Computed effects of sequential mutations in an antibody Fv against an oxoglutarate dehydrogenase inhibitor

The target was the oxoglutarate dehydrogenase inhibitor from Actinomycetota, possibly one domain of it. All structures were modelled, and every effect on binding was predicted by scoring those modelled interfaces; nothing was measured. Residues were numbered sequentially along each chain.

Target sequence: MSENSGNSGSLDPQVETTSVFRADLLKEMESSAGSDASATSADNLPAGAGLLVVKRGPNAGARFLLDQETTSAGRHPESDIFLDDVTVSRRHAEFRRTEDGGYEVVDVGSLNGTYVNREPRNSQVLTTGDEIQIGKFRLVFLASPNN

Starting Fv, heavy and light chains: VH: DVQLQESGPSLVKPSQTLSLTCSVTGDSVSEDSWSWIRKFPGNRLEYMGYVTFLGFKYYNPSLKSRISITRDTSKNQYYLDLNSVTTEDTATYYCANLAGQYWGQGTLVTVSA VL: DIVLTQSPATLSVTPGNSVSLSCRASQSVGYQLHWYQQKSHESPRLLIKAASTLQSGIPSRFSGSGSGTDFTLSINSVETEDFGMYFCQQSQGKSWTFGGGTKLEIK

Predicted structure:
Amino acid sequence: MSENSGNSGSLDPQVETTSVFRADLLKEMESSAGSDASATSADNLPAGAGLLVVKRGPNAGARFLLDQETTSAGRHPESDIFLDDVTVSRRHAEFRRTEDGGYEVVDVGSLNGTYVNREPRNSQVLTTGDEIQIGKFRLVFLASPNN
Amino acid sequence: DVQLQESGPSLVKPSQTLSLTCSVTGDSVSEDSWSWIRKFPGNRLEYMGYVTFLGFKYYNPSLKSRISITRDTSKNQYYLDLNSVTTEDTATYYCANLAGQYWGQGTLVTVSA
Amino acid sequence: DIVLTQSPATLSVTPGNSVSLSCRASQSVGYQLHWYQQKSHESPRLLIKAASTLQSGIPSRFSGSGSGTDFTLSINSVETEDFGMYFCQQSQGKSWTFGGGTKLEIK
């Protein structure tokens, strides 16, 4: 491509490559928070939703809304959470809603494994502040406080 | 290896602000989320609040607007400020990461005239 | 606030025997129930996260079970280093709360 950033768009390429309705909701959340100190709050999450934030790796700062029964994560372009790095399997992990309305991460046969708080896990029910590592990406889970 | 250490006054007078520091070594304060917990006489624990690596904050409603949790990434520290203390704020104060993996040793703060 | 009621308040046990500690929530917390141990003059130590997930470095004689409102911490073959206080803590509600604790002591 002729642009310096390659095929990653100019603003939030992860948001735009995951889902249209995800990008729209995230933009609305950021707009309503404004540019003041309140923009650092996660209080705007819908009930039953979760938020994943890329802490480290390509696209650090990207945010992904969890509000579906299953949200896929991987290097495959059709993943709901597209993590474009060779250390990520094409189909790496899924974030699945639990029967209590929370979320769990499930490794779906990745080559490099999925880690929660630095421990390898086949699956793990998530709690606010949990760190998930998928390849080079380190993500942090935040549960909605409005349940 | 990640280590946390609380520091600050052991005696604070009523109506003053209790200010505590948690010093973190072995990891960057900017790369984790951090909590304050306290234990009252009689073995009652209270979760006071946390700050995430993004700066999102949670404060226990029982502390209302008296509490502030902040951080300084250049010093690799995070802080508790608790305003307008009373003798009921006498407790052992702990810093910990949000996931509960790493804890400081605790510091006893007595609020007394 | 979600109230966590731990029972019994004190549990006397001979080392080698197994015990179960109860935590009941005033409303459902799903799986968002965590167990801590605290010995005298020590910091709390996370044993179990999310009802049943044993933490790294915690002996396998510890296990957790339950969901919703009723939770159990089990200790198979209690050892002398296990005596101390045990607290449950929930992270579902707007206020994160602890139970009142169970003291595990030598019989």

In the starting design, heavy Phe53 and Leu54 (CDR-H2) lay against target Val53, with Phe53 also reaching Lys55 and Val140. Phe56 covered target Thr40, Ser41, Ala42 and Leu142. In CDR-H1, heavy Asp27 and Glu31 formed salt bridges with target Arg118 and Arg56. Heavy Leu98 (CDR-H3) met Thr128 and Gly129. The light chain was more polar: Lys49 paired with target Asp130, while Gln32, Thr53 and Ser56 hydrogen-bonded to Leu126 and Thr127, Gln124, and Glu119.

1. Trial 1 combined heavy Phe53Leu/Ala99Pro. For this variant, binding to the target probably deteriorated, and the starting design was kept. Leu53 retained contact with target Val140 but lost Val53 and Lys55, and Pro99 only grazed Gly129. The pose shifted, and the Asp27 salt bridge with Arg118 disappeared. The smaller Leu53 may have filled the site less well, but the shift clouds any single cause.

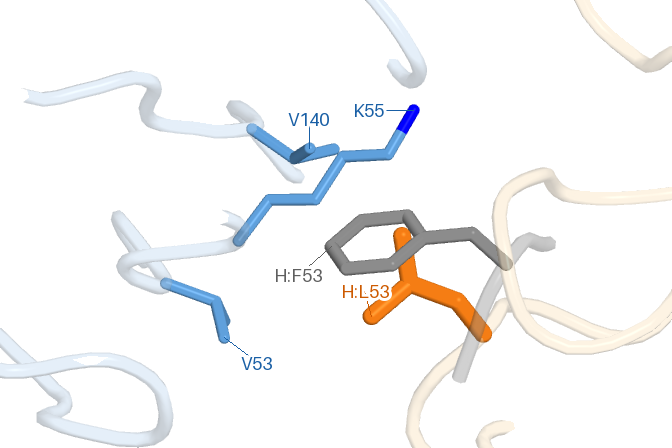
Heavy Phe53Leu with target Val53, Lys55 and Val140; the old side chain is gray, the new one orange and the target residues blue. In every panel, a dashed line is a polar contact in that particular model; the text counts only contacts that most of the models share.

2. Trial 2 combined heavy Leu98Gln with light Ala50Lys. Together they were predicted to make binding much weaker, and neither was carried forward. Leu98 had rested on target Thr128 and Gly129, and light Ala50 (CDR-L2) on Val125; neither replacement could be placed reliably. A plausible reason is that polar or charged groups replaced nonpolar ones at close contacts.

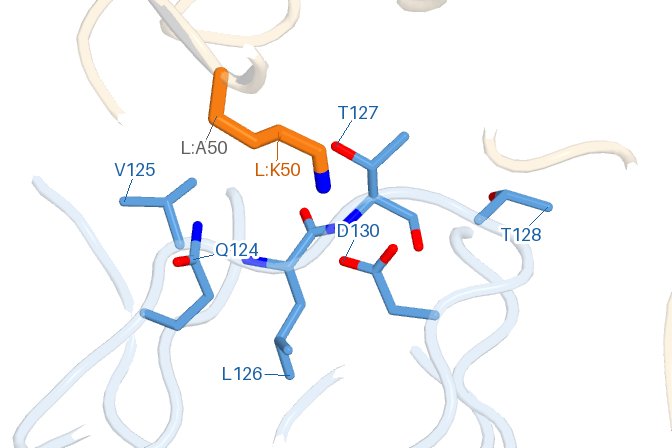
Light Ala50Lys, laid onto the earlier design's pose, with target Gln124, Val125, Leu126, Thr127, Thr128 and Asp130.

3. Trial 3 combined heavy Lys57Thr/Tyr58Leu, both in CDR-H2. The change was predicted to help binding, and this variant became the best design so far. Neither original residue had held a steady target contact. Thr57 still had none, while Leu58 lightly met target Asp43 and Pro145. Light Lys94 also gained contact with Pro145, although Phe56 lost Leu142. These small differences only partly explain the gain.

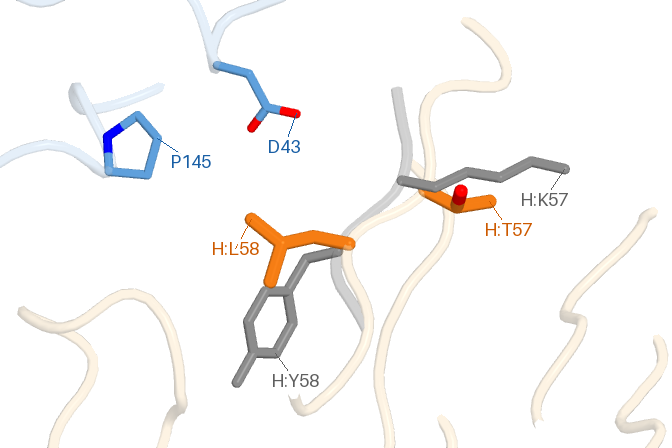
Heavy Lys57Thr and Tyr58Leu with target Asp43 and Pro145.

4. Trial 4 combined light Thr53Ser/Lys94Trp. Scored against the best design so far, the variant was predicted to be inconsequential, and it was not adopted. Ser53 (CDR-L2) kept the hydrogen bond to target Gln124 but lost Thr53's broader contact. Trp94 (CDR-L3) kept Pro145 and added Asp43 and a hydrogen bond to Asn146. The added contacts brought no predicted benefit, perhaps because the Thr53 loss offset them.

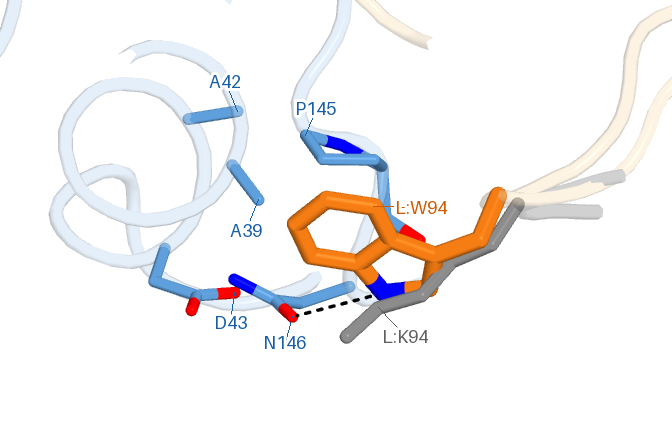
Light Lys94Trp, with the old binder laid onto the new pose, and target Ala39, Ala42, Asp43, Pro145 and Asn146.

5. Trial 5 combined heavy Glu31Thr/Leu58Ile. With these applied, contact with the target was expected to weaken, and the best design so far stood. Thr31 (CDR-H1) kept the backbone hydrogen bond to target Lys55 but lost the salt bridge with Arg56. Ile58 touched Ala42 and Pro145 more fully than Leu58 had. The lost negative charge opposite Arg56 is the likelier cost, though the pair was not separated.

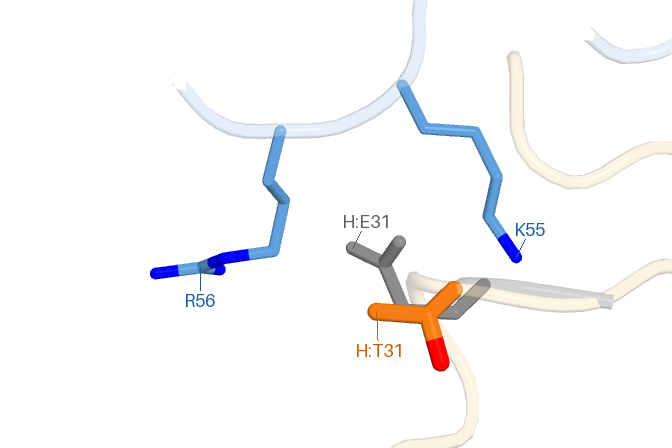
Heavy Glu31Thr with target Lys55 and Arg56.

6. Trial 6 combined heavy Thr52Arg/Phe53Asp, neighbors in CDR-H2. For this variant, binding to the target probably deteriorated sharply, and it was dropped. Thr52 had made only slight contact with target Leu142, whereas Phe53 covered Val53, Lys55 and Val140. Neither new side chain settled into a dependable position. Two charged groups probably suited this largely nonpolar patch poorly.

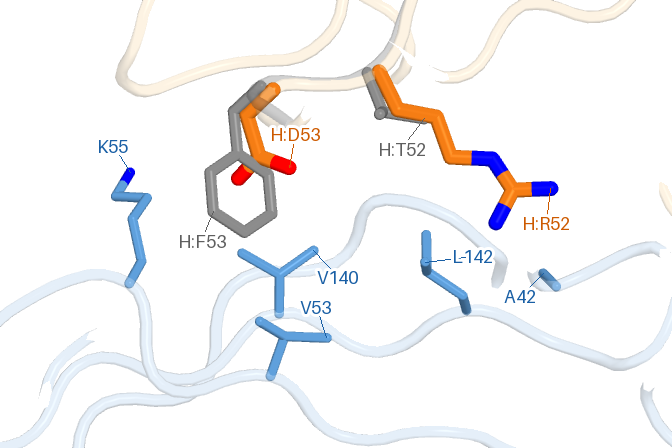
Heavy Thr52Arg and Phe53Asp, laid onto the earlier design's pose, with target Ala42, Val53, Lys55, Val140 and Leu142.

7. Trial 7 combined heavy Tyr50Asn/Ala99Asn. The pair was predicted to make binding weaker, and the best design so far was unchanged. Asn99 gained hydrogen bonds to target Asn117 and the backbone of Gly129. Against that, Tyr50 lost its light touch on Thr128, Leu98 lost Gly129, and light Ser56 lost its hydrogen bond to Glu119. The new polar contacts apparently did not repay these losses.

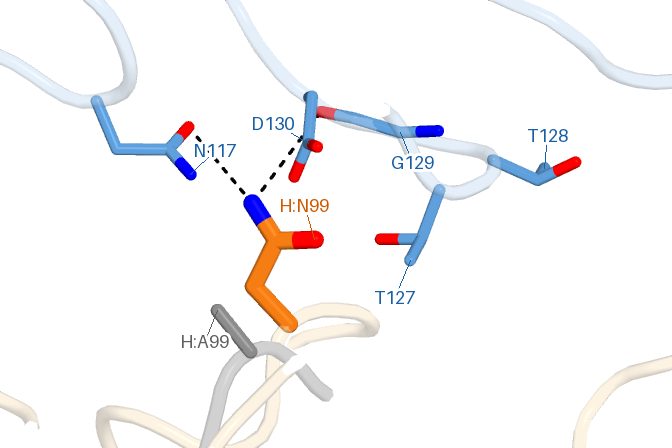
Heavy Ala99Asn with target Asn117, Thr127, Thr128, Gly129 and Asp130.

8. Trial 8 combined heavy Phe53Leu with light Gln92Ser. The change was predicted to help binding, and the variant became the best design so far. Leu53 gave up target Val53 and Lys55 but met Val140 and Leu142. Thr52 also reached Leu142, and Leu54 reached Arg63. Light Gln92 (CDR-L3) had only grazed Asn147, and Ser92 made no steady contact. The extra nonpolar contact around Leu142 may account for the gain.

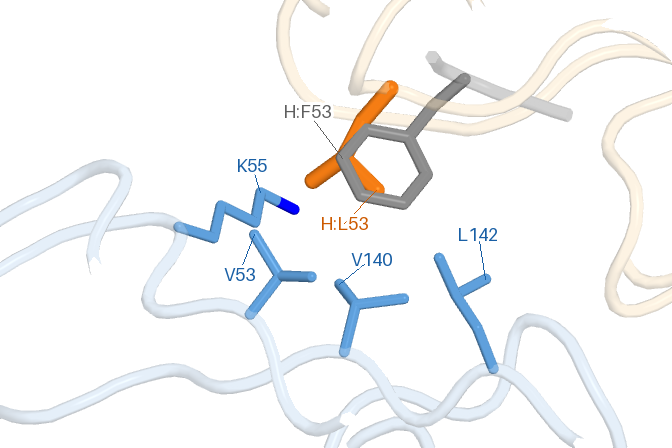
Heavy Phe53Leu with target Val53, Lys55, Val140 and Leu142.

9. Trial 9 combined heavy Thr52Asn/Phe56Ile/Leu98Ile with light Lys49Arg. The scored variant was predicted to be strongly detrimental and was rejected. Arg49 kept the salt bridge with target Asp130 and added hydrogen bonds to Thr127 and Thr128, and Ile56 rested on Ser41. However, Asn52 and Ile98 held their former partners only loosely, and light Tyr31 lost Glu99. Weaker contact at heavy 52 and 98 may have contributed, but four mutations cannot be untangled.

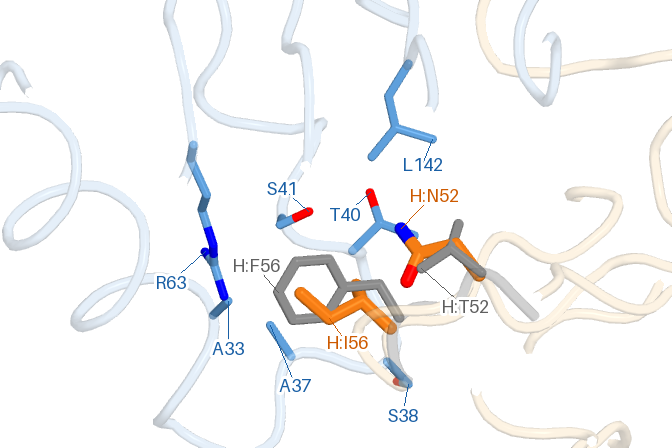
Heavy Thr52Asn and Phe56Ile with target Ala33, Ala37, Ser38, Thr40, Ser41, Arg63 and Leu142.

10. Trial 10 combined heavy Tyr59Phe with light Thr53Leu. With these applied, contact with the target was expected to weaken, and the best design so far remained. Residue 59 had no steady contact before or after. Leu53 still lay against target Gln124 and added Arg121, but it could not replace Thr53's hydrogen bond to Gln124. That missing polar contact is a reasonable explanation.

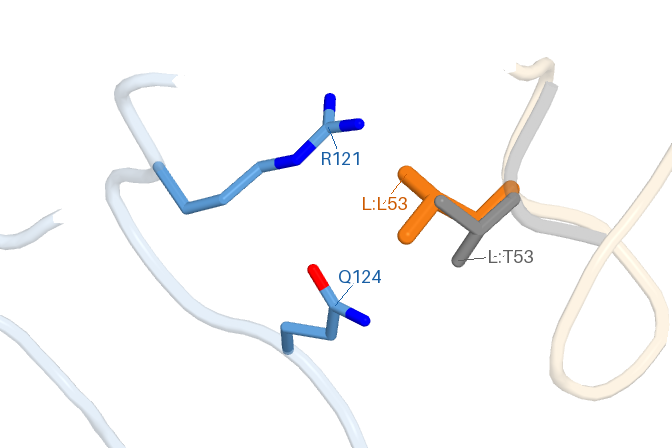
Light Thr53Leu with target Arg121 and Gln124.

11. Trial 11 combined heavy Asp27Asn/Thr52Val. For this variant, binding to the target probably deteriorated, and it was set aside. Asp27 had by now paired with target Arg56; uncharged Asn27 made no steady contact. Val52 kept Leu142, as Thr52 had. Losing the salt bridge fits the result, although heavy Gln101 and light Ser56 also lost contacts, with Asn117 and Glu119.

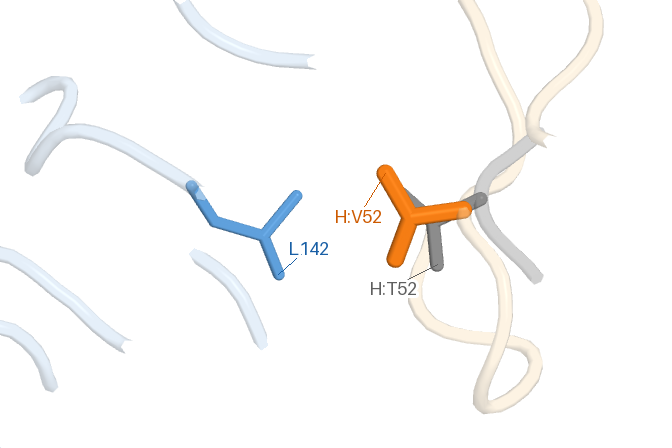
Heavy Thr52Val with target Leu142.

12. Trial 12 combined light His34Ser/Gly93Met. The pair was predicted to make binding much weaker, and neither mutation was kept. His34 (CDR-L1) had lain against target Thr127, which the smaller Ser34 did not reach. Met93 (CDR-L3) merely brushed Asn147, gaining little from its size. Light Tyr31 also lost Glu99 and its side-chain contact with Asp100. The lost His34 contact may be part of the cause.

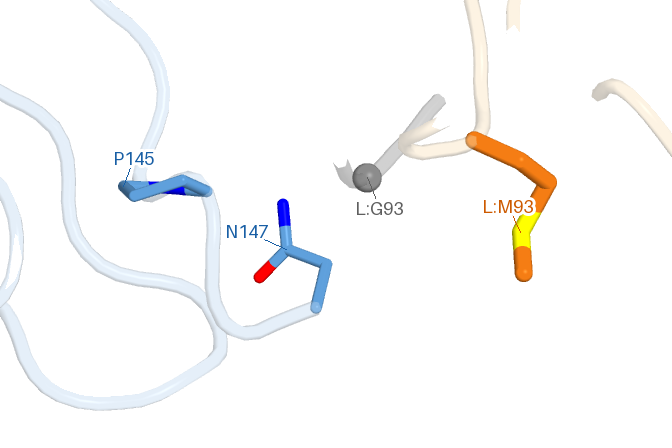
Light Gly93Met with target Pro145 and Asn147.

13. Trial 13 combined heavy Asp27Gln with light Thr53Asp. The change was predicted to hurt binding badly, and the best design so far was retained. Gln27 gave up the salt bridge with target Arg56 and only skimmed Lys55 and Arg118. Asp53 kept Gln124 and gained a salt bridge with Arg121. That new pairing evidently did not compensate, and the lost charge at heavy 27 may have contributed.

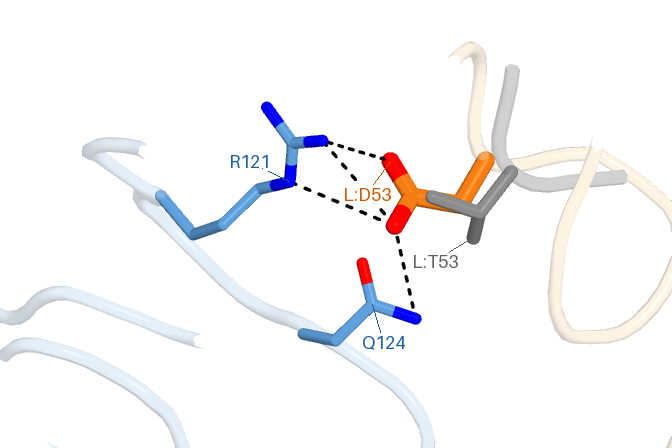
Light Thr53Asp with target Arg121 and Gln124.

14. Trial 14 combined heavy Phe56Trp/Ala99Pro/Tyr102Trp with light Tyr31Lys. The scored variant was predicted to be beneficial and became the best design so far. Trp56 spread over target Ser41, Ala42, Leu45, Leu51 and Leu142, where Phe56 had only grazed Ser41. Pro99 met Asn117 and Gly129, and Trp102 met Arg118. Lys31 kept Val125 but lost Glu99 and Asp100. The larger aromatic surface at heavy 56 probably helped, though no variant isolated it.

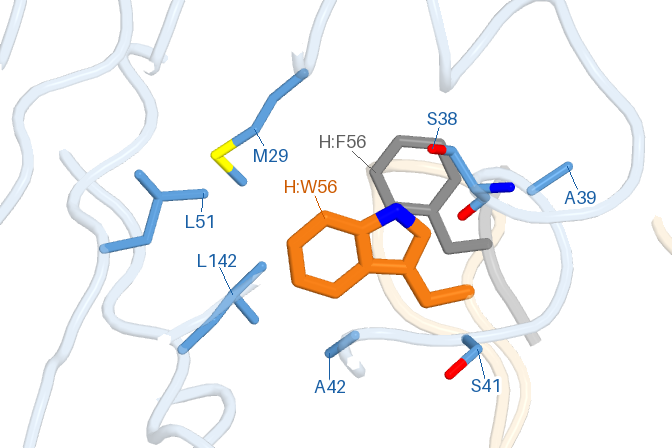
Heavy Phe56Trp with target Met29, Ser38, Ala39, Ser41, Ala42, Leu51 and Leu142.

The variant from trial 14 was the best overall, with binding predicted to be far stronger than that of the starting design.

Final Fv, heavy and light chains: VH: DVQLQESGPSLVKPSQTLSLTCSVTGDSVSEDSWSWIRKFPGNRLEYMGYVTLLGWTLYNPSLKSRISITRDTSKNQYYLDLNSVTTEDTATYYCANLPGQWWGQGTLVTVSA VL: DIVLTQSPATLSVTPGNSVSLSCRASQSVGKQLHWYQQKSHESPRLLIKAASTLQSGIPSRFSGSGSGTDFTLSINSVETEDFGMYFCQQSSGKSWTFGGGTKLEIK

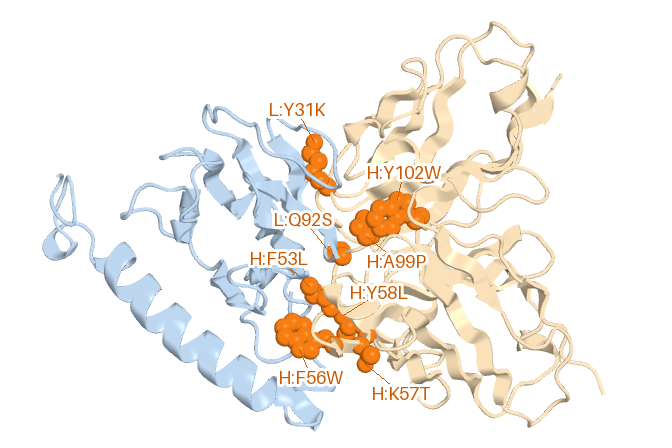
The whole final complex, with the target pale blue, the binder pale orange and the side chains that differ from the start shown as orange spheres.

The predictions favored a binder with a nonpolar heavy-chain center, acidic groups at one edge and a mostly polar light chain. Heavy 53, 54 and 56 faced target Val53, Leu51, Val140 and Leu142, where leucines and a broad tryptophan were favored and charge was best avoided. Leu53 appeared in both a losing and a winning combination, so its value depended on context; so did that of Pro99. Heavy Leu98 was best left alone, since both variants that replaced it fared far worse, though never by that change alone.

Beside target Lys55 and Arg56, acidic side chains at heavy 31 and 32 suited the positive charge. Replacing Asp27 accompanied losses twice, yet the final interface showed no contact from it, so its role remained uncertain. Asp32 also sat near target Glu131, a possible repulsion.

On the light chain, Lys49 suited target Asp130, Gln32 bonded with Leu126 and Thr127, and Ser56 with Glu119. Position 53 favored a small hydroxyl side chain facing Gln124: serine was tolerated, while leucine and aspartate came with losses. Small, nonpolar Ala50 suited Val125, and His34 was worth keeping against Thr127. New hydrogen bonds or salt bridges alone did not ensure a better prediction, particularly when established contacts were lost.